Substitutions in a nanobody designed against a GNAT family N-acetyltransferase

A phenylalanine, set in a helix rich in acidic residues, distinguished the site on the target, a GNAT family N-acetyltransferase from the Terrabacteria group. The binder was a 113-residue nanobody. All structures and effects on binding described here came from a prediction model, and none was measured in a laboratory.

Target sequence: MITLVQPHKDLEQEIFDYKAEMIEAGDTELSGCGSLDKYDDYDHWIRHIKTYSNKDTLPEGYVEGSQWVLVDTARNRVLGFVNIRHYLNDFLRNYGGHIGYSIRPSERRKGYAKLQLQLALHHLQSLGVQKALVTCDVANIGSYKTIEACGGVLEDIVYSKEHGHTKRYWITLKK

Starting nanobody sequence: EVQLVESGGGVVQPGGSLRLSCVASRITSKLYWMAWYRQTPGNQRDWLATIKYDGSTKYADSVKGRFTVSRDNAKNTVYLQMNSLRPEDTALYYCRDLVRNYWGQGTLVTVSS

Predicted complex (target, then binder):
């Protein structure tokens, strides 16, 4: 069974194997990984994601979210990461969107990106979100094809010096 | 910040053996995923072997059966046992911490008759 779960202590090795695999592949930004790029200690990272998932501990100006991993339970293998933001601030409205995600390099081109995005969209729908904003770099062909396959409608492309050219897509969620 | 120091390089005849060590210092947590690479002048670093914290390993086809990677977590050390060495194994050998994305400075191995 392939499903979204929240990180727990039994996933430490798999999550750091994912991080190492991303870095080995040249991806040091780790999209959708809840700042995992900044942590080399699993317990510290777990405290970080819990702080940002609770409105009572969330730093001012930040948006409540939730951190998920896509797991193949038959292989006990982390396939992907998805970070879900429950509403949009100015940064998220322009660059981050409701959903940031990545797929493990060795597990790409197997349909997991589409499945993961569909599961994340279902979670947003359950939170009452009417339209999901999903963004990606213009050069990220795999990502924008995935977004379009999930019903993404391109709003525009925005530019900043820090983030470059970002495609912004809206996906209408059914009531 | 982590520091990685390779040692054990030297000059050896074809068919000989060497054991390289990579010692990590200034670490505040585990050595999760460690790897060995080698580089000849003018070329990219070639991946040779990987070892995870739990001891599981993976090898490049070019060294499978001749090289063995191992680790001693109590000493924060990773080893590369190199057997049946050939002149084409002559290179600068590096270890890499893949979670921290850090490289050692390398140790030179020369295989010549």

Residues were numbered sequentially along each chain, without an antibody numbering scheme. The target's phenylalanine, Phe16, lay on a helical stretch running from Glu12 to Glu24, with Asp40 and Asp41 in a nearby loop. The starting nanobody met this surface with all three of its CDR loops. Each round made one change to the parent, meaning the best design up to that point, and was judged against it.

Round 1. With p.Arg100Asn in CDR3, predicted binding was weaker. The arginine had rested against the target's Asp40 and formed a salt bridge with it, whereas the variant could not be placed reliably on the target. Asparagine is shorter and uncharged, so the loss of that ion pair was a likely cause.

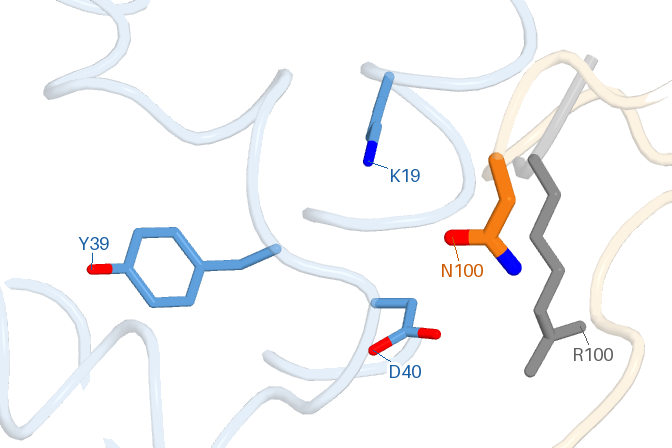
The p.Arg100Asn change, with the old side chain in gray, the new one in orange and target residues Lys19, Tyr39 and Asp40 in blue. Each close-up shows one of several predicted models, with close polar atoms joined by dashes; the text counts only contacts that most of the models share.

Round 2. The CDR1 change p.Tyr32Glu came out behind in the prediction. The tyrosine had lain against the target's Glu12 and Phe16 while hydrogen bonding to Glu12. No dependable complex emerged with glutamate, which removed the ring and would presumably have brought a negative charge close to an acidic partner.

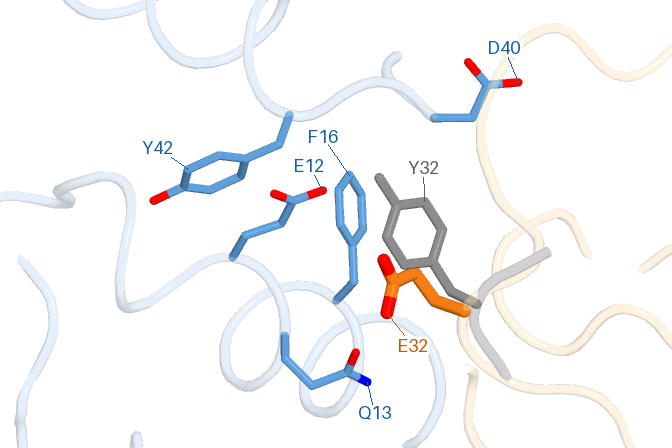
The p.Tyr32Glu variant laid onto the parent's pose, near target residues Glu12, Gln13 and Phe16.

Round 3. The p.Arg100Tyr variant was less likely to bind, by the model, and its position on the target was uncertain. Tyrosine offered bulk and a hydroxyl but could not form arginine's salt bridge with the target's Asp40. Together with round 1, this suggested that a neutral side chain was a poor substitute, whether small or large.

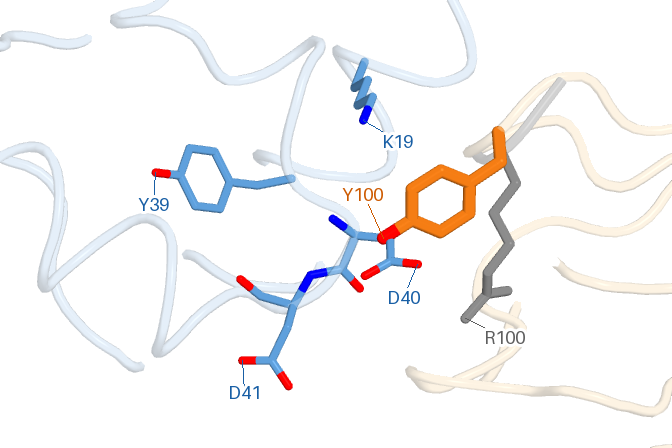
The p.Arg100Tyr variant laid onto the parent's pose, with target residues Lys19, Tyr39, Asp40 and Asp41.

Round 4. In CDR1, p.Trp33Tyr was predicted to be tolerated, scarcely differing from the parent. Tryptophan had covered the target's Asp17, Ala20 and Glu21, while the smaller tyrosine kept only Ala20. A new backbone hydrogen bond between the nanobody's Tyr32 and the target's Gln13 may have offset the lost surface. The starting design remained the parent.

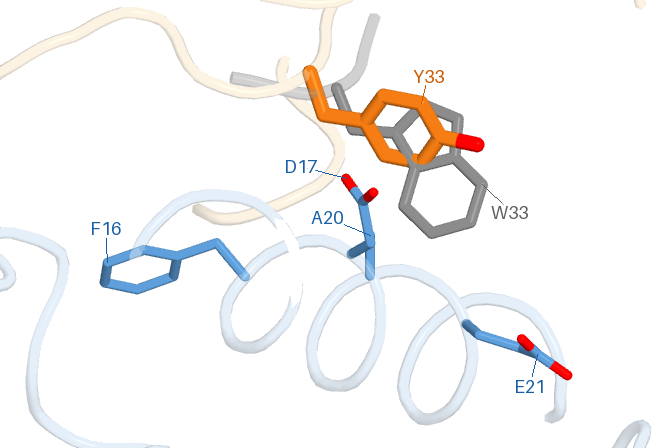
Position 33 in p.Trp33Tyr, beside target residues Phe16, Asp17, Ala20 and Glu21.

Round 5. The change p.Arg96Ile, at the base of CDR3, gave a predicted loss. The arginine had only grazed the target's Ile23 and Glu24, yet the model could not settle on a binding mode without it. Such marginal contacts did not explain the result, although arginine may have supported the loop or complemented the site's negative charge.

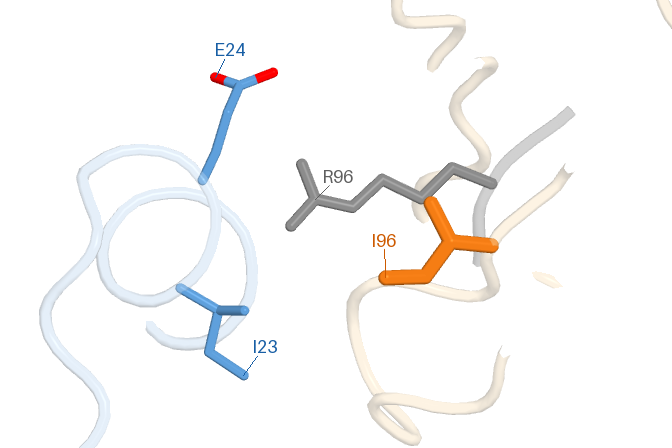
The p.Arg96Ile change and target residues Ile23 and Glu24.

Round 6. For p.Tyr53Phe in CDR2, predicted binding was stronger. Both rings made only glancing contact with the target's Gln13, so the contacts gave no clear reason for the gain. The tyrosine hydroxyl was evidently dispensable in the model. This variant became the parent.

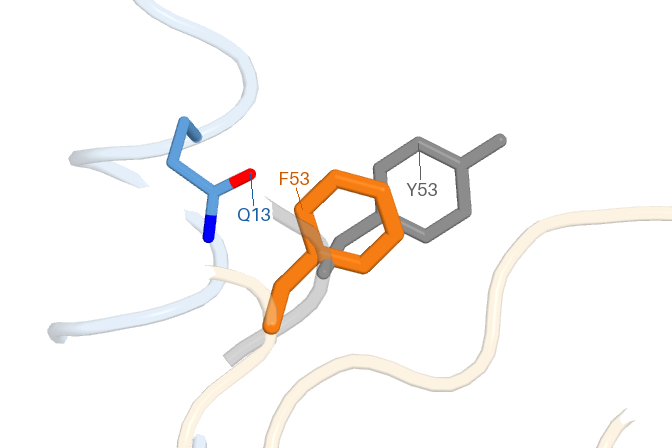
The p.Tyr53Phe change next to the target's Gln13.

Round 7. The p.Trp33Phe variant fell far behind in the prediction. In the current parent, tryptophan donated a hydrogen bond to the target's Asp17 and touched Asp17, Ala20, Glu21 and Glu24. Phenylalanine yielded no credible placement. Unlike tryptophan or the tolerated tyrosine, it has no polar group, which may have suited this acidic patch poorly.

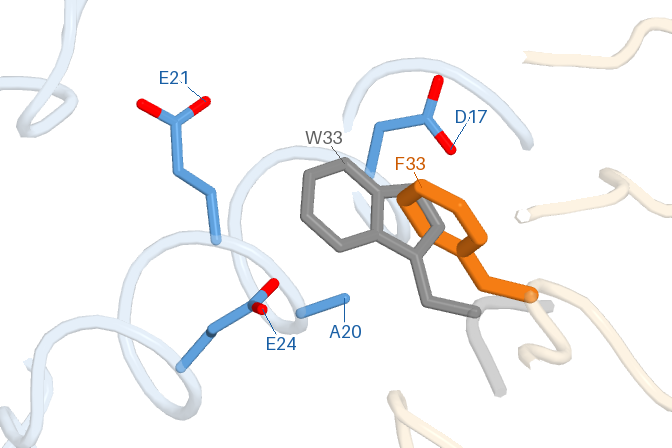
The p.Trp33Phe change with target residues Asp17, Ala20, Glu21 and Glu24.

Round 8. In CDR3, p.Asn101Phe was predicted to be severely damaging. The asparagine had sat against the target's Ile23, and the variant had no well-defined position on the target. A hydrophobic ring might seem a natural partner for isoleucine, but it may have been too large for the space or have disturbed the loop.

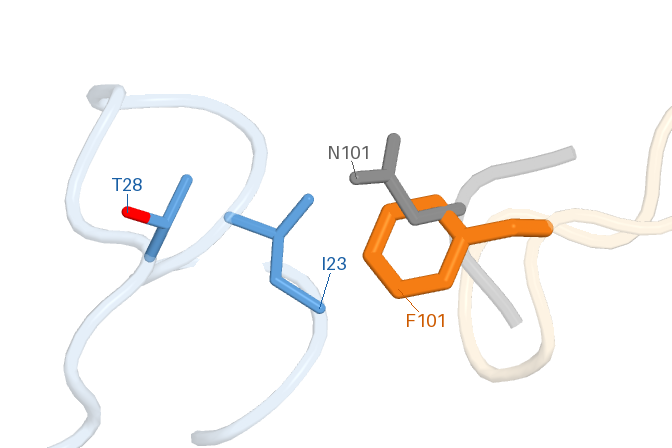
The p.Asn101Phe change near target residues Ile23 and Thr28.

Round 9. The change p.Trp33Gln brought a predicted gain. Glutamine preserved the hydrogen bond to the target's Asp17 and the contact with Ala20, while giving up tryptophan's wider coverage, including Glu21 and Glu24. Across the variants at this position, the ability to donate a hydrogen bond therefore appeared to matter more than aromatic surface. The new parent carried Gln33 and Phe53.

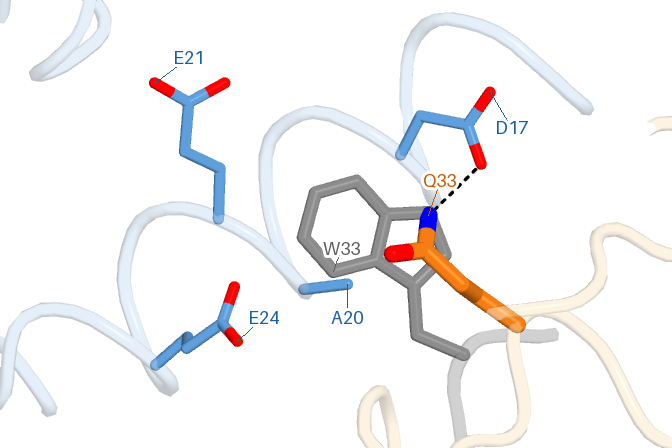
Position 33 in p.Trp33Gln, facing target residues Asp17, Ala20, Glu21 and Glu24.

Round 10. With p.Asn101His, the nanobody was much less likely to bind, by the model. Asparagine's contact with the target's Ile23 gave way to an unreliable complex. Since a polar ring fared as poorly as phenylalanine had, size or shape seemed a more probable limit here than polarity.

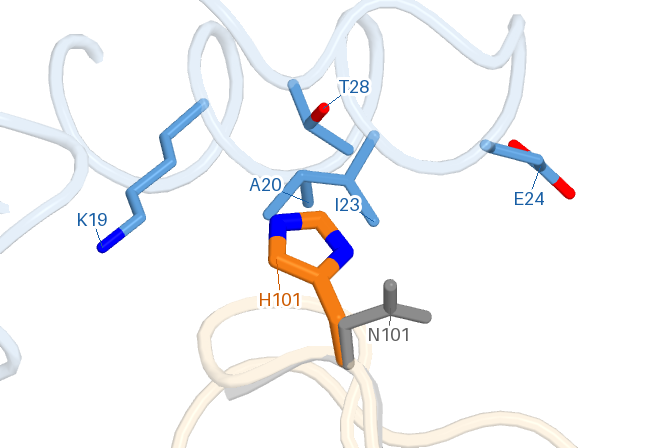
The p.Asn101His variant laid onto the parent's pose, with target residues including Ala20, Ile23 and Thr28.

Round 11. Predicted binding was weaker after the CDR3 change p.Leu98Ser. Like leucine, serine touched the target's Ala20 and Glu24, and it added a hydrogen bond to Glu24. However, the bond between the nanobody's Gln33 and the target's Asp17 disappeared. The new polar contact apparently did not make up for this and for the smaller nonpolar surface against Ala20.

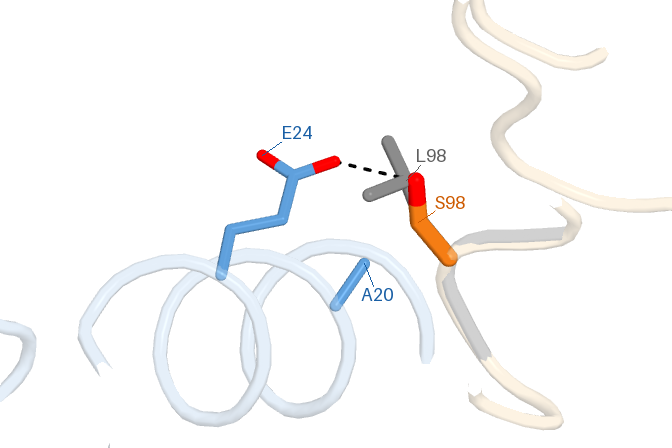
The p.Leu98Ser change beside target residues Ala20 and Glu24.

Round 12. The change p.Arg100Lys was predicted to be damaging. Lysine still touched the target's Asp40 but did not form the salt bridge. Positive charge alone thus seemed insufficient, and the longer reach and broad guanidinium group of arginine may have been needed to engage the carboxylate.

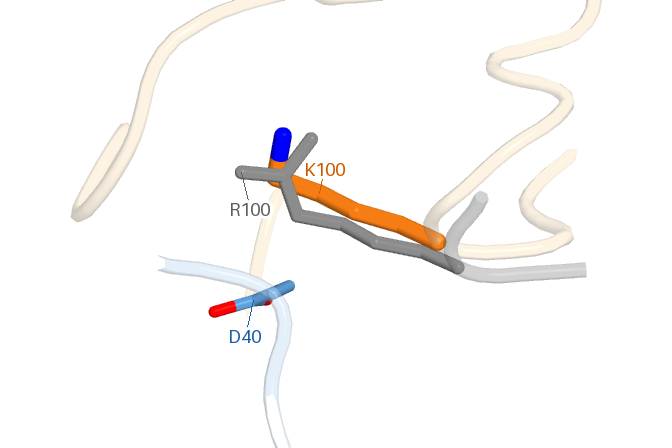
The p.Arg100Lys change at the target's Asp40.

Round 13. A large predicted loss followed p.Val99Tyr in CDR3. Valine had nestled against the target's Phe16 and Lys19, whereas the tyrosine variant could not be docked with any certainty. The much larger side chain probably overfilled a space that suited a compact hydrophobic group.

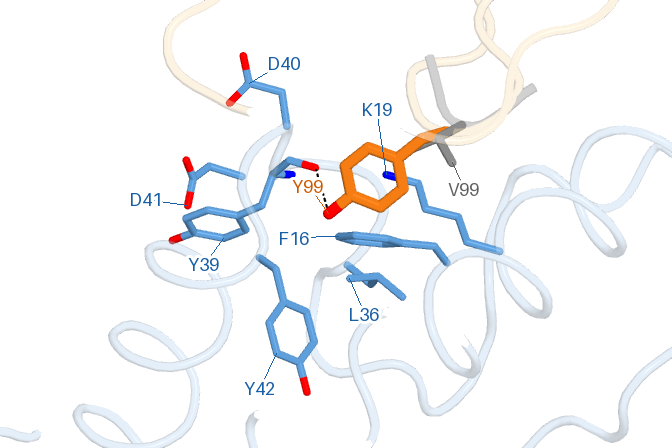
The p.Val99Tyr change among target residues including Phe16, Lys19, Tyr39 and Tyr42.

Round 14. The p.Tyr32Arg variant came out behind the parent in the prediction. Arginine replaced tyrosine's hydrogen bond to the target's Glu12 with a salt bridge and still touched Phe16. The close packing with Glu12 was lost, as was the contact between the nanobody's Ser29 and the target's Asp41. Complementary charge apparently could not replace the fit of a flat, rigid ring.

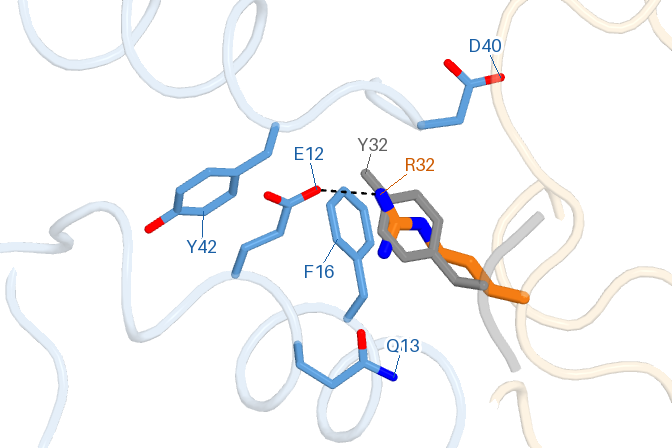
The p.Tyr32Arg change with target residues Glu12, Gln13 and Phe16.

Round 15. For p.Tyr32Asn, the model indicated weaker binding. Asparagine hydrogen bonded to the target's Gln13 and gave up tyrosine's contacts with Glu12 and Phe16. Elsewhere, the target's Glu24 gained a hydrogen bond from the nanobody's Thr50 and a salt bridge from its Lys58. The nanobody also lost the Lys30 salt bridge to Glu12 and the packing of Ser29 and Lys52 against the target's Asp41 and Asp17, respectively. Such widespread rearrangement suggested that the tyrosine helped hold the nanobody in register.

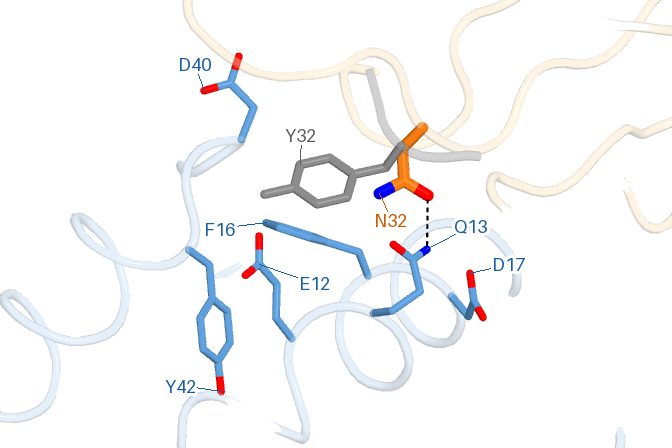
The p.Tyr32Asn change near target residues Glu12, Gln13, Phe16 and Asp17.

Round 16. The change p.Phe53Leu was predicted to be advantageous. Leucine settled against the target's Gln13, which phenylalanine had only brushed, and the nanobody's neighboring Asp54 gained a backbone hydrogen bond to the same residue. The smaller, more flexible side chain may have let CDR2 approach the helix more closely. This change was retained.

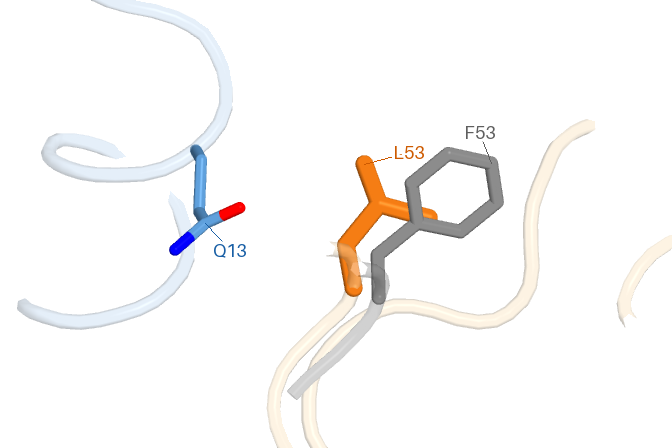
The p.Phe53Leu change next to the target's Gln13.

The best design overall was that of round 16, which differed from the start by p.Trp33Gln and p.Tyr53Leu, the latter reached by way of phenylalanine. Its predicted binding was far stronger than that of the starting nanobody, and its interface was modelled with confidence.

Final nanobody sequence: EVQLVESGGGVVQPGGSLRLSCVASRITSKLYQMAWYRQTPGNQRDWLATIKLDGSTKYADSVKGRFTVSRDNAKNTVYLQMNSLRPEDTALYYCRDLVRNYWGQGTLVTVSS

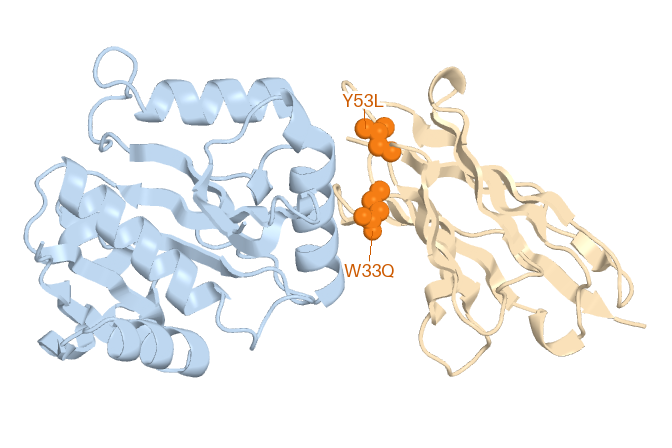
The final complex, with the target in pale blue, the nanobody in pale orange and the side chains that differ from the start as orange spheres.

For this target, the predictions favored a binder that covered Phe16 closely and supplied hydrogen bond donors or positive charges to the acidic residues around it. Three nanobody positions appeared central: a tyrosine at 32 spanning the target's Glu12 and Phe16, a compact valine at 99 against Phe16 and Lys19, and an arginine at 100 paired with Asp40. Along the helix, the model preferred glutamine at 33 for the target's Asp17, leucine at 53 for Gln13, leucine at 98 for Ala20 and asparagine at 101 for Ile23. The nanobody's Ser29, Lys30, Tyr37, Lys52 and Asp54 added polar contacts in the final complex, but were never varied.

The predictions disfavored rings at nanobody positions 99 and 101, phenylalanine at 33, serine at 98 and isoleucine in place of Arg96, as well as every tested replacement of Tyr32 or Arg100. A new hydrogen bond or salt bridge did not improve predicted binding when it came at the expense of existing fit.